The target is a bacterial tRNA-specific adenosine deaminase, an enzyme that converts adenosine to inosine in tRNA. Its binding site is largely helical, with hydrophobic side chains lying among charged ones.

Target sequence: MSLDALTEPDRRWMKKALREAERAFEAGEVPVGAVVVQHDESGSDGDSKNGRSAGQSSDGRLVGRGQNRVEALDDPTAHAEMLALTAASETLGRRRLTDCTLYVTLEPCPMCAGALVQARLGRLVFGAFDEKAGAASTLYQIPQDERLNHRVEVTSGLEEERAAGLLQAFFQKQRA

Starting nanobody: EVQLVESGGGLVQAGGSLRLSCVASGIIISDNLLAWYRQPPGNERDWVATILKKVIAYADSVKGRFTVSRDNAKNTLYLQMNSLEPEDTATYYCWDHTNDIWGQGTLVTVSS

Backbone model:
């Protein structure tokens, strides 16, 4: 049995989200990064399921990425998740992302959690928990709320220490 | 083989200084997000400082006393520790966040 095989694609995609978070850190933004990955449902457009890996083609395809850009855009809603979802919808030419996973380094706030439901996202994977605004576990469970018209599968805590450490460094610097 | 090796720890009296080094081998660290952490005896590991290119952040407890720097030609991260206090006693670790690699640590003991 290989535990790495069950989580290895998720770890690889979260590493890409972490790289986006590092770019946000360098740019003076809250260091949150996100990627959206489409999983091949076999036979959709017929061109993205192959050629990905040495004998393993089920990892998915990167269709959107984002990093926090609130300061750069003077836009309080320019969170990594929002930018990644917009990019994914543009890449796929559709508004519903049911075959997609969003990997994000920080638990989505209420705005972004609602956006996941609106996008009909299949799965959310997040790193660090957000004590102040977390809406996928900590304060609220918006993506999982059965009263809404869509439920998102949620996995939490992947690469939590790396994600949290970057946030800690950023907020310590800002308080100085 | 990929590894980070810390050195420069030791015993020093309060008010003294030490410089820690973290030498990387098997990877190039020049563009990576790097950090120093420390673990006081019997306590959890605490963040000390982070550097990515020219962006540097320090924990409040060390600000003004510690300076992080990097020598890309030597593939080495430094921590200059001045005005040391007994509360700075800990094992100090370097961390390459980008690759998620930790060093083995170097012990710093500050006596009063």
């Amino acid at each position: 049995m290989s535990l790495d095989a069950l989580t290895e694609p998720d770890r690889r995609w979260m590493k890409k989200a972490l790289r986006e978070a590092e770019r946000a850190f360098e740019a003076g933004e809250v260091p949150v990064g996100a990627v959206v990955v489409q999983h091949d449902e076999s036979g959709s457009d017929g061109d993205s399921k192959n050629g990905r890996s040495a004998g393993q083609s089920s990892d998915g395809r990167l269709v959107g990425r984002g990093q926090n850009r609130v300061e750069a855009l003077d836009d309080p809603t320019a969170h990594a998740e929002m930018l990644a979802l917009t990019a994914a919808s543009e890449t796929l030419g559709r508004r519903r992302l049911t075959d997609c996973t969003l990997y994000v380094t920080l638990e989505p706030c209420p705005m972004c959690a609602g956006a996941l439901v609106q996008a009909r996202l299949g799965r959310l994977v997040f790193g660090a928990f957000d004590e102040k605004a977390g809406a996928a576990s900590t304060l609220y469970q918006i993506p999982q709320d059965e009263r809404l018209n869509h439920r998102v599968e949620v996995t939490s805590g992947l690469e939590e220490e790396r994600a949290a450490g970057l946030l800690q460094a950023f907020f310590q610097k800002q308080r100085a | 083989e990929v590894q980070l090796v810390e050195s420069g720890g030791g015993l020093v009296q309060a008010g003294g200084s030490l410089r820690l080094s973290c030498v990387a081998s098997g990877i190039i660290i020049s563009d990576n997000l790097l950090a120093w952490y420390r673990q006081p005896p019997g306590n959890e590991r605490d963040w000390v400082a982070t550097i990515l290119k020219k962006v540097i952040a320090y924990a409040d407890s060390v600000k003004g006393r510690f300076t992080v720097s990097r020598d890309n030609a030597k593939n080495t991260l430094y921590l200059q520790m001045n005005s040391l206090e007994p509360e700075d006693t800990a094992t100090y670790y370097c961390w390459d966040h980008t690759n998620d690699i930790w060093g083995q640590g170097t012990l710093v003991t500050v006596s009063s």

The site includes target residues E22, F25 and E26 on one stretch and R162, L166, A169 and K173 on another. Numbering is sequential along each chain, with no antibody scheme. All structures and rankings here are computed, and none is a measurement of affinity.

Each step alters the parent sequence, the best design so far. Swaps are always in the binder, and the residues they touch are the target's.

## Step 1: position 55

Problem: V55 in CDR2 rests against target F25, E26 and K173. What does V to F at position 55 do?

Solution: The variant ranks far worse, with no reliable binding pose. An aromatic ring may be too bulky for this space.

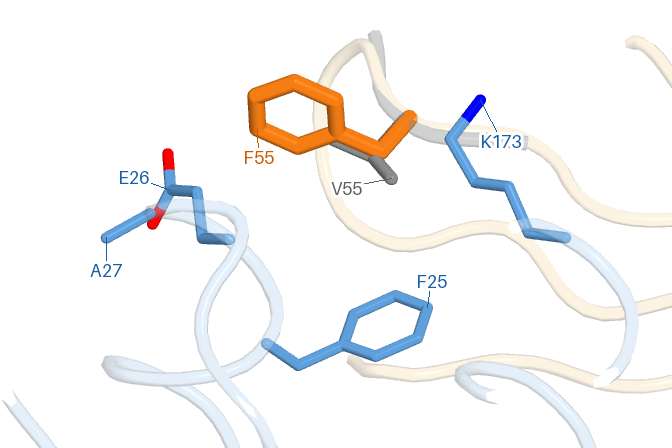
V to F at position 55, overlaid on the parent's pose near target F25, E26 and K173, with the old side chain gray, the new orange and the target blue. Only one of the repeated predictions is pictured each time, with dashes for its possible hydrogen bonds; the text counts only contacts that most of the models share.

## Step 2: across the loops

Problem: Combine N to K at position 32, L to P at 33, K to D at 54 and H to W at 97. N32 and K54 lack steady contacts, L33 touches target E22, F25 and L166, and H97 hydrogen-bonds with E22 and R162. How does this fare?

Solution: It is computed to be strongly unfavorable, and placement becomes uncertain. Proline might distort CDR1, but no swap can be singled out.

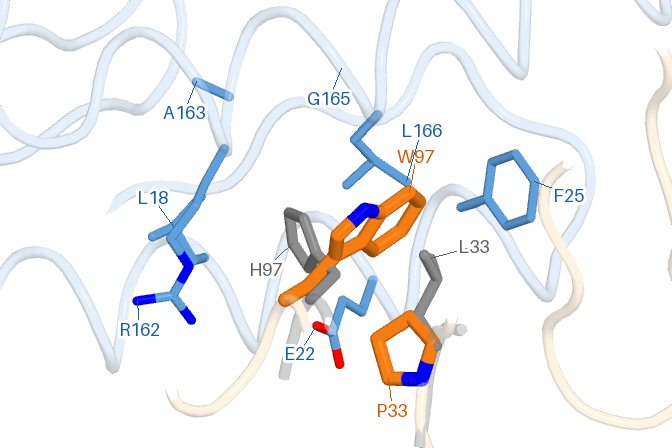
H to W at 97 and L to P at 33, overlaid on the parent's pose near target E22, F25 and R162.

## Step 3: position 55

Problem: With V55 touching target F25, E26 and K173, what follows from V to T at position 55?

Solution: The design ranks worse. T55 keeps F25 and K173 but loses E26. Threonine resembles valine in shape, so the site probably prefers a methyl to a hydroxyl.

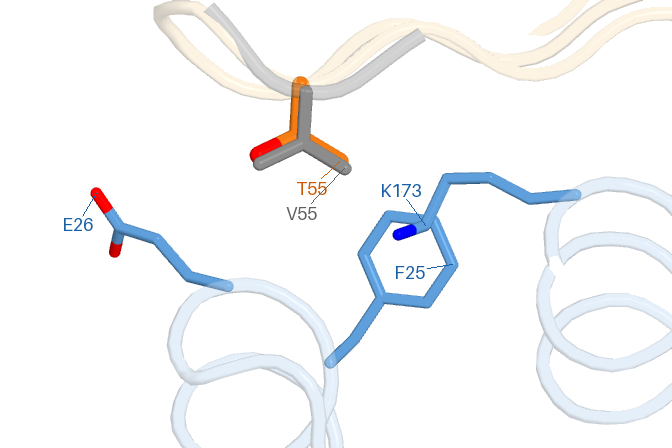
V to T at position 55, with target F25, E26 and K173.

## Step 4: position 97

Problem: H97 in CDR3 lies against target E22 and R162 and hydrogen-bonds with both. What about H to Y at position 97?

Solution: This is computed to be very unfavorable, leaving no dependable pose. Tyrosine's shape or projecting hydroxyl may fit poorly.

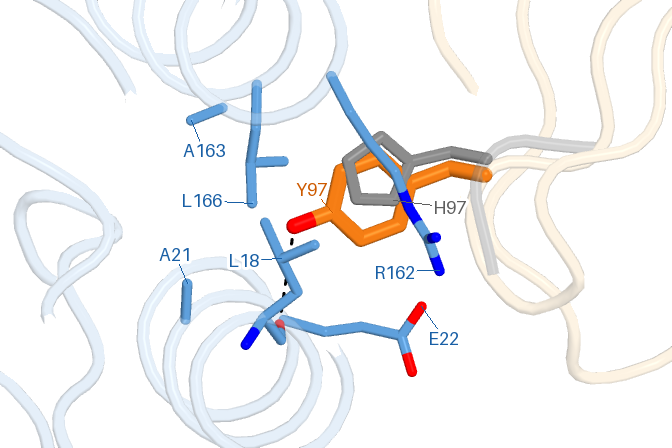
H to Y at position 97, near target L18, E22, R162 and L166.

## Step 5: position 100

Problem: D100 in CDR3 touches target R162 and sits near the like-charged E159. How does D to P at position 100 rank?

Solution: It ranks much worse, without a settled pose. Proline removes the charge, but its rigid ring may bend the loop.

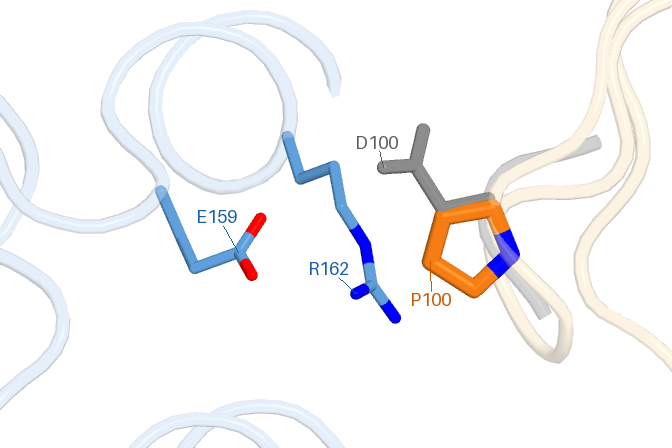
D to P at position 100, overlaid on the parent's pose near target E159 and R162.

## Step 6: across the loops

Problem: Take L to F at position 33, T to M at 50, A to V at 59 and D to N at 100. L33 meets target E22, F25 and L166, T50 meets F25 and A169, A59 grazes Q172, and D100 touches R162. What results?

Solution: The set ranks far worse and cannot be placed reliably. Three side chains grow, so crowding is plausible, though unproven.

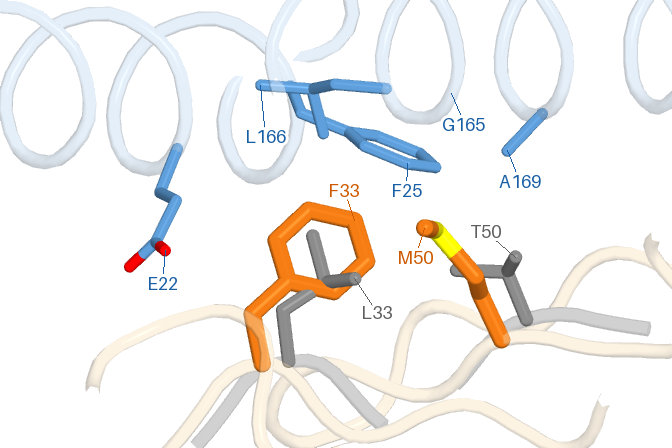
L to F at 33 and T to M at 50, near target F25, L166 and A169.

## Step 7: position 97

Problem: H97 hydrogen-bonds with target E22 and R162. What does H to W at position 97 do alone?

Solution: It is computed to be favorable and enters the parent sequence. W97 gives up the hydrogen bond to E22 but still touches it, keeps the backbone bonds with R162, and reaches L18 and L166. The broad indole probably covers these leucines as histidine and tyrosine cannot. Step 2's loss therefore likely involved its other swaps.

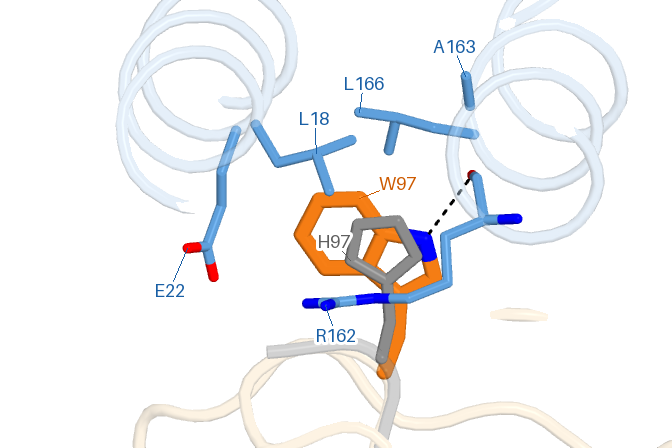
H to W at position 97, with target L18, E22, R162 and L166.

## Step 8: across the loops

Problem: Try N to H at position 32, V to P at 55, T to S at 98 and D to N at 100. N32 has no steady partner, V55 now touches target F25 and K173, T98 hydrogen-bonds with E22 and R162, and D100 touches R162. What happens?

Solution: The ranking is much worse and the pose unresolved. Proline could disturb CDR2, but the effects cannot be separated.

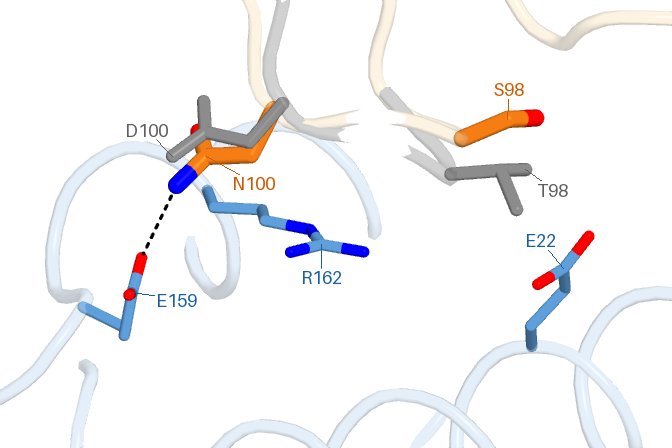
T to S at 98 and D to N at 100, near target E22, E159 and R162.

## Step 9: position 56

Problem: I56 in CDR2 only brushes target K173. What comes of I to T at position 56?

Solution: The swap is computed to be unfavorable. T56 still brushes K173, while binder L33 loses target F25. Isoleucine may support the loops indirectly.

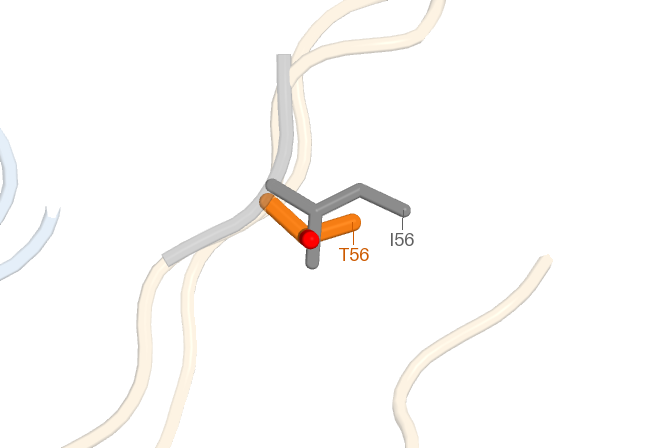
I to T at position 56, with no target residue close enough to draw.

## Step 10: position 55

Problem: V55 sits against target F25 and K173. How does V to I at position 55 compare?

Solution: It ranks better and is carried forward. I55 adds contact with E26, and binder D60 gains a hydrogen bond to target Q172. One extra carbon seems to fill the space without threonine's polarity or phenylalanine's bulk.

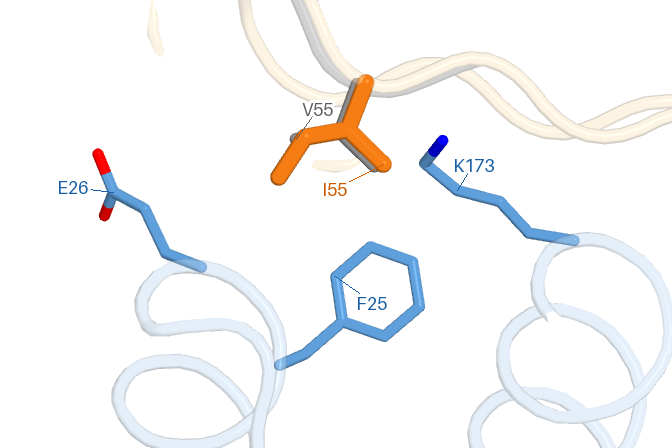
V to I at position 55, with target F25, E26 and K173.

## Step 11: CDR2 and CDR3

Problem: Consider L to F at position 52, K to E at 54, T to F at 98 and D to N at 100. L52 touches target F25 and E26, K54 has no steady contact, T98 bonds with E22 and R162, and D100 lies by R162 and E159. What is the effect?

Solution: The combination is computed to be favorable, and all four swaps join the parent sequence. F52 adds E22, which binder L33 loses, and E54 has no steady partner. F98 trades E22 for K15 and R19 while keeping its backbone bond to R162. N100 retains R162 without a like charge beside E159. Wider packing and less repulsion may both help, but neither is isolated.

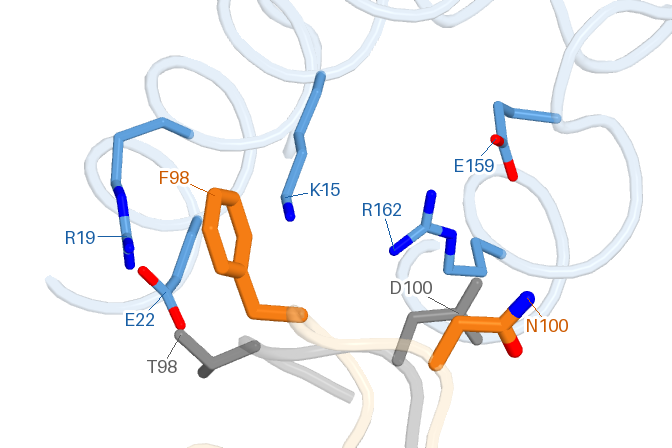
T to F at 98 and D to N at 100, with target K15, R19, E159 and R162.

## Step 12: CDR2 and CDR3

Problem: Apply A to L at position 57, F to L at 98, N to G at 99 and N to D at 100. A57 meets target A169 and K173, F98 meets K15, R19 and R162, N99 grazes K15 and R162, and N100 touches R162. Where does this rank?

Solution: It ranks far worse, with no trustworthy pose. Crowding at 57, a looser CDR3 or renewed repulsion could each contribute.

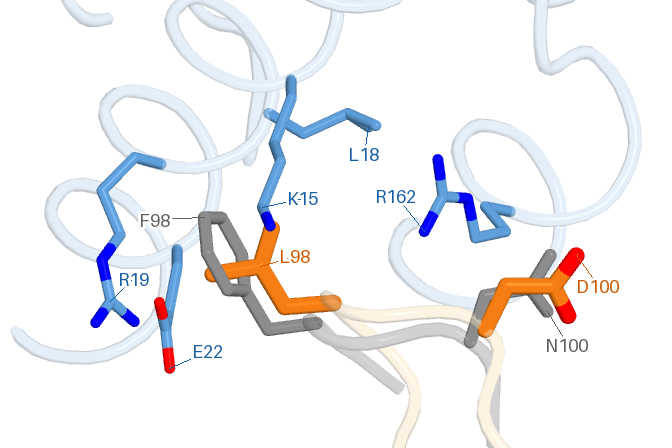
F to L at 98 and N to D at 100, near target K15, R19 and R162.

## Step 13: position 53

Problem: K53 in CDR2 forms a salt bridge with target E26. What does K to Y at position 53 bring?

Solution: It is computed to be strongly unfavorable, and the pose is uncertain. Tyrosine cannot supply the positive charge, which probably matters here.

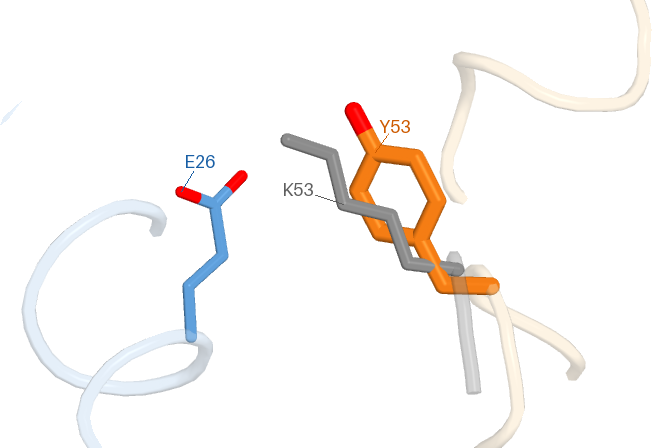
K to Y at position 53, near target E26.

## Step 14: position 100

Problem: N100 rests on target R162. How does N to R at position 100 fare?

Solution: The variant ranks much worse and lacks a reliable pose. Although target E159 is nearby, a long cation may crowd or repel R162.

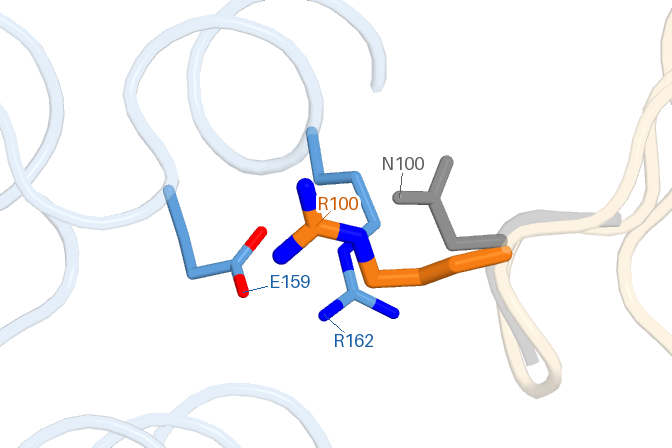
N to R at position 100, overlaid on the parent's pose near target E159 and R162.

## Step 15: position 97

Problem: W97 touches target L18, E22, R162 and L166. What follows from W to Q at position 97?

Solution: This ranks far worse. Q97 keeps its packing and backbone bonds with R162 but loses the other three partners, suggesting that tryptophan's broad surface is important.

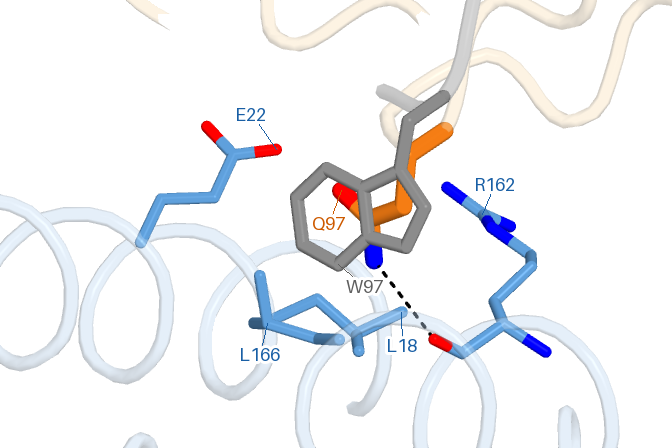
W to Q at position 97, with target L18, E22, R162 and L166.

## Step 16: across the loops

Problem: Combine L to I at position 33, T to A at 50, F to W at 52 and N to K at 99. L33 touches target F25, T50 touches A169, F52 covers E22, F25 and E26, and N99 skims K15 and R162. What is the outcome?

Solution: The set is computed to be very unfavorable, with no clear pose. Altered packing or a lysine beside positive residues might be responsible, but the cause is unresolved.

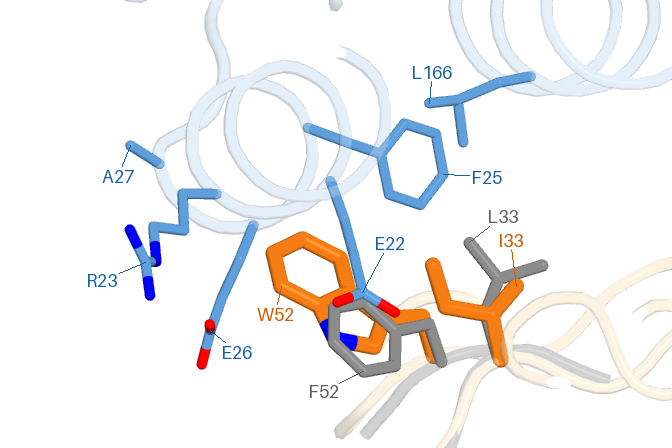
F to W at 52 and L to I at 33, overlaid on the parent's pose near target E22, F25 and E26.

## What this target favors

The best design comes from step 11 and includes the swaps of steps 7 and 10. It ranks far better than the start, with a confidently predicted interface.

Final nanobody: EVQLVESGGGLVQAGGSLRLSCVASGIIISDNLLAWYRQPPGNERDWVATIFKEIIAYADSVKGRFTVSRDNAKNTLYLQMNSLEPEDTATYYCWDWFNNIWGQGTLVTVSS

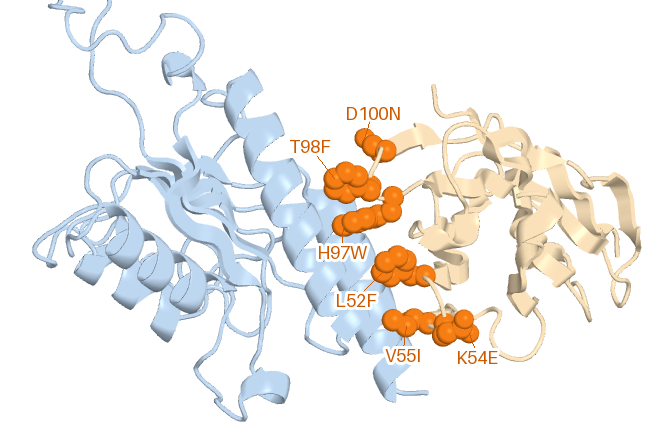
The final complex, with the target pale blue, the binder pale orange and the changed side chains as orange spheres.

The predictions favor tryptophan at binder position 97, covering target L18 and L166, and isoleucine at 55 against F25, E26 and K173. They also favor keeping binder K53 paired with target E26, and I56 in place. Binder F52, E54, F98 and N100 are supported only as a group. Binder L33, W47, T50, A57, D60 and W95 complete the modelled interface, though none is tested alone.

The predictions disfavor phenylalanine or threonine at 55, tyrosine or glutamine at 97, tyrosine at 53, threonine at 56, and proline or arginine at 100. Overall, they point to closely fitted hydrophobic side chains, a retained salt bridge and a CDR3 backbone bonded to target R162.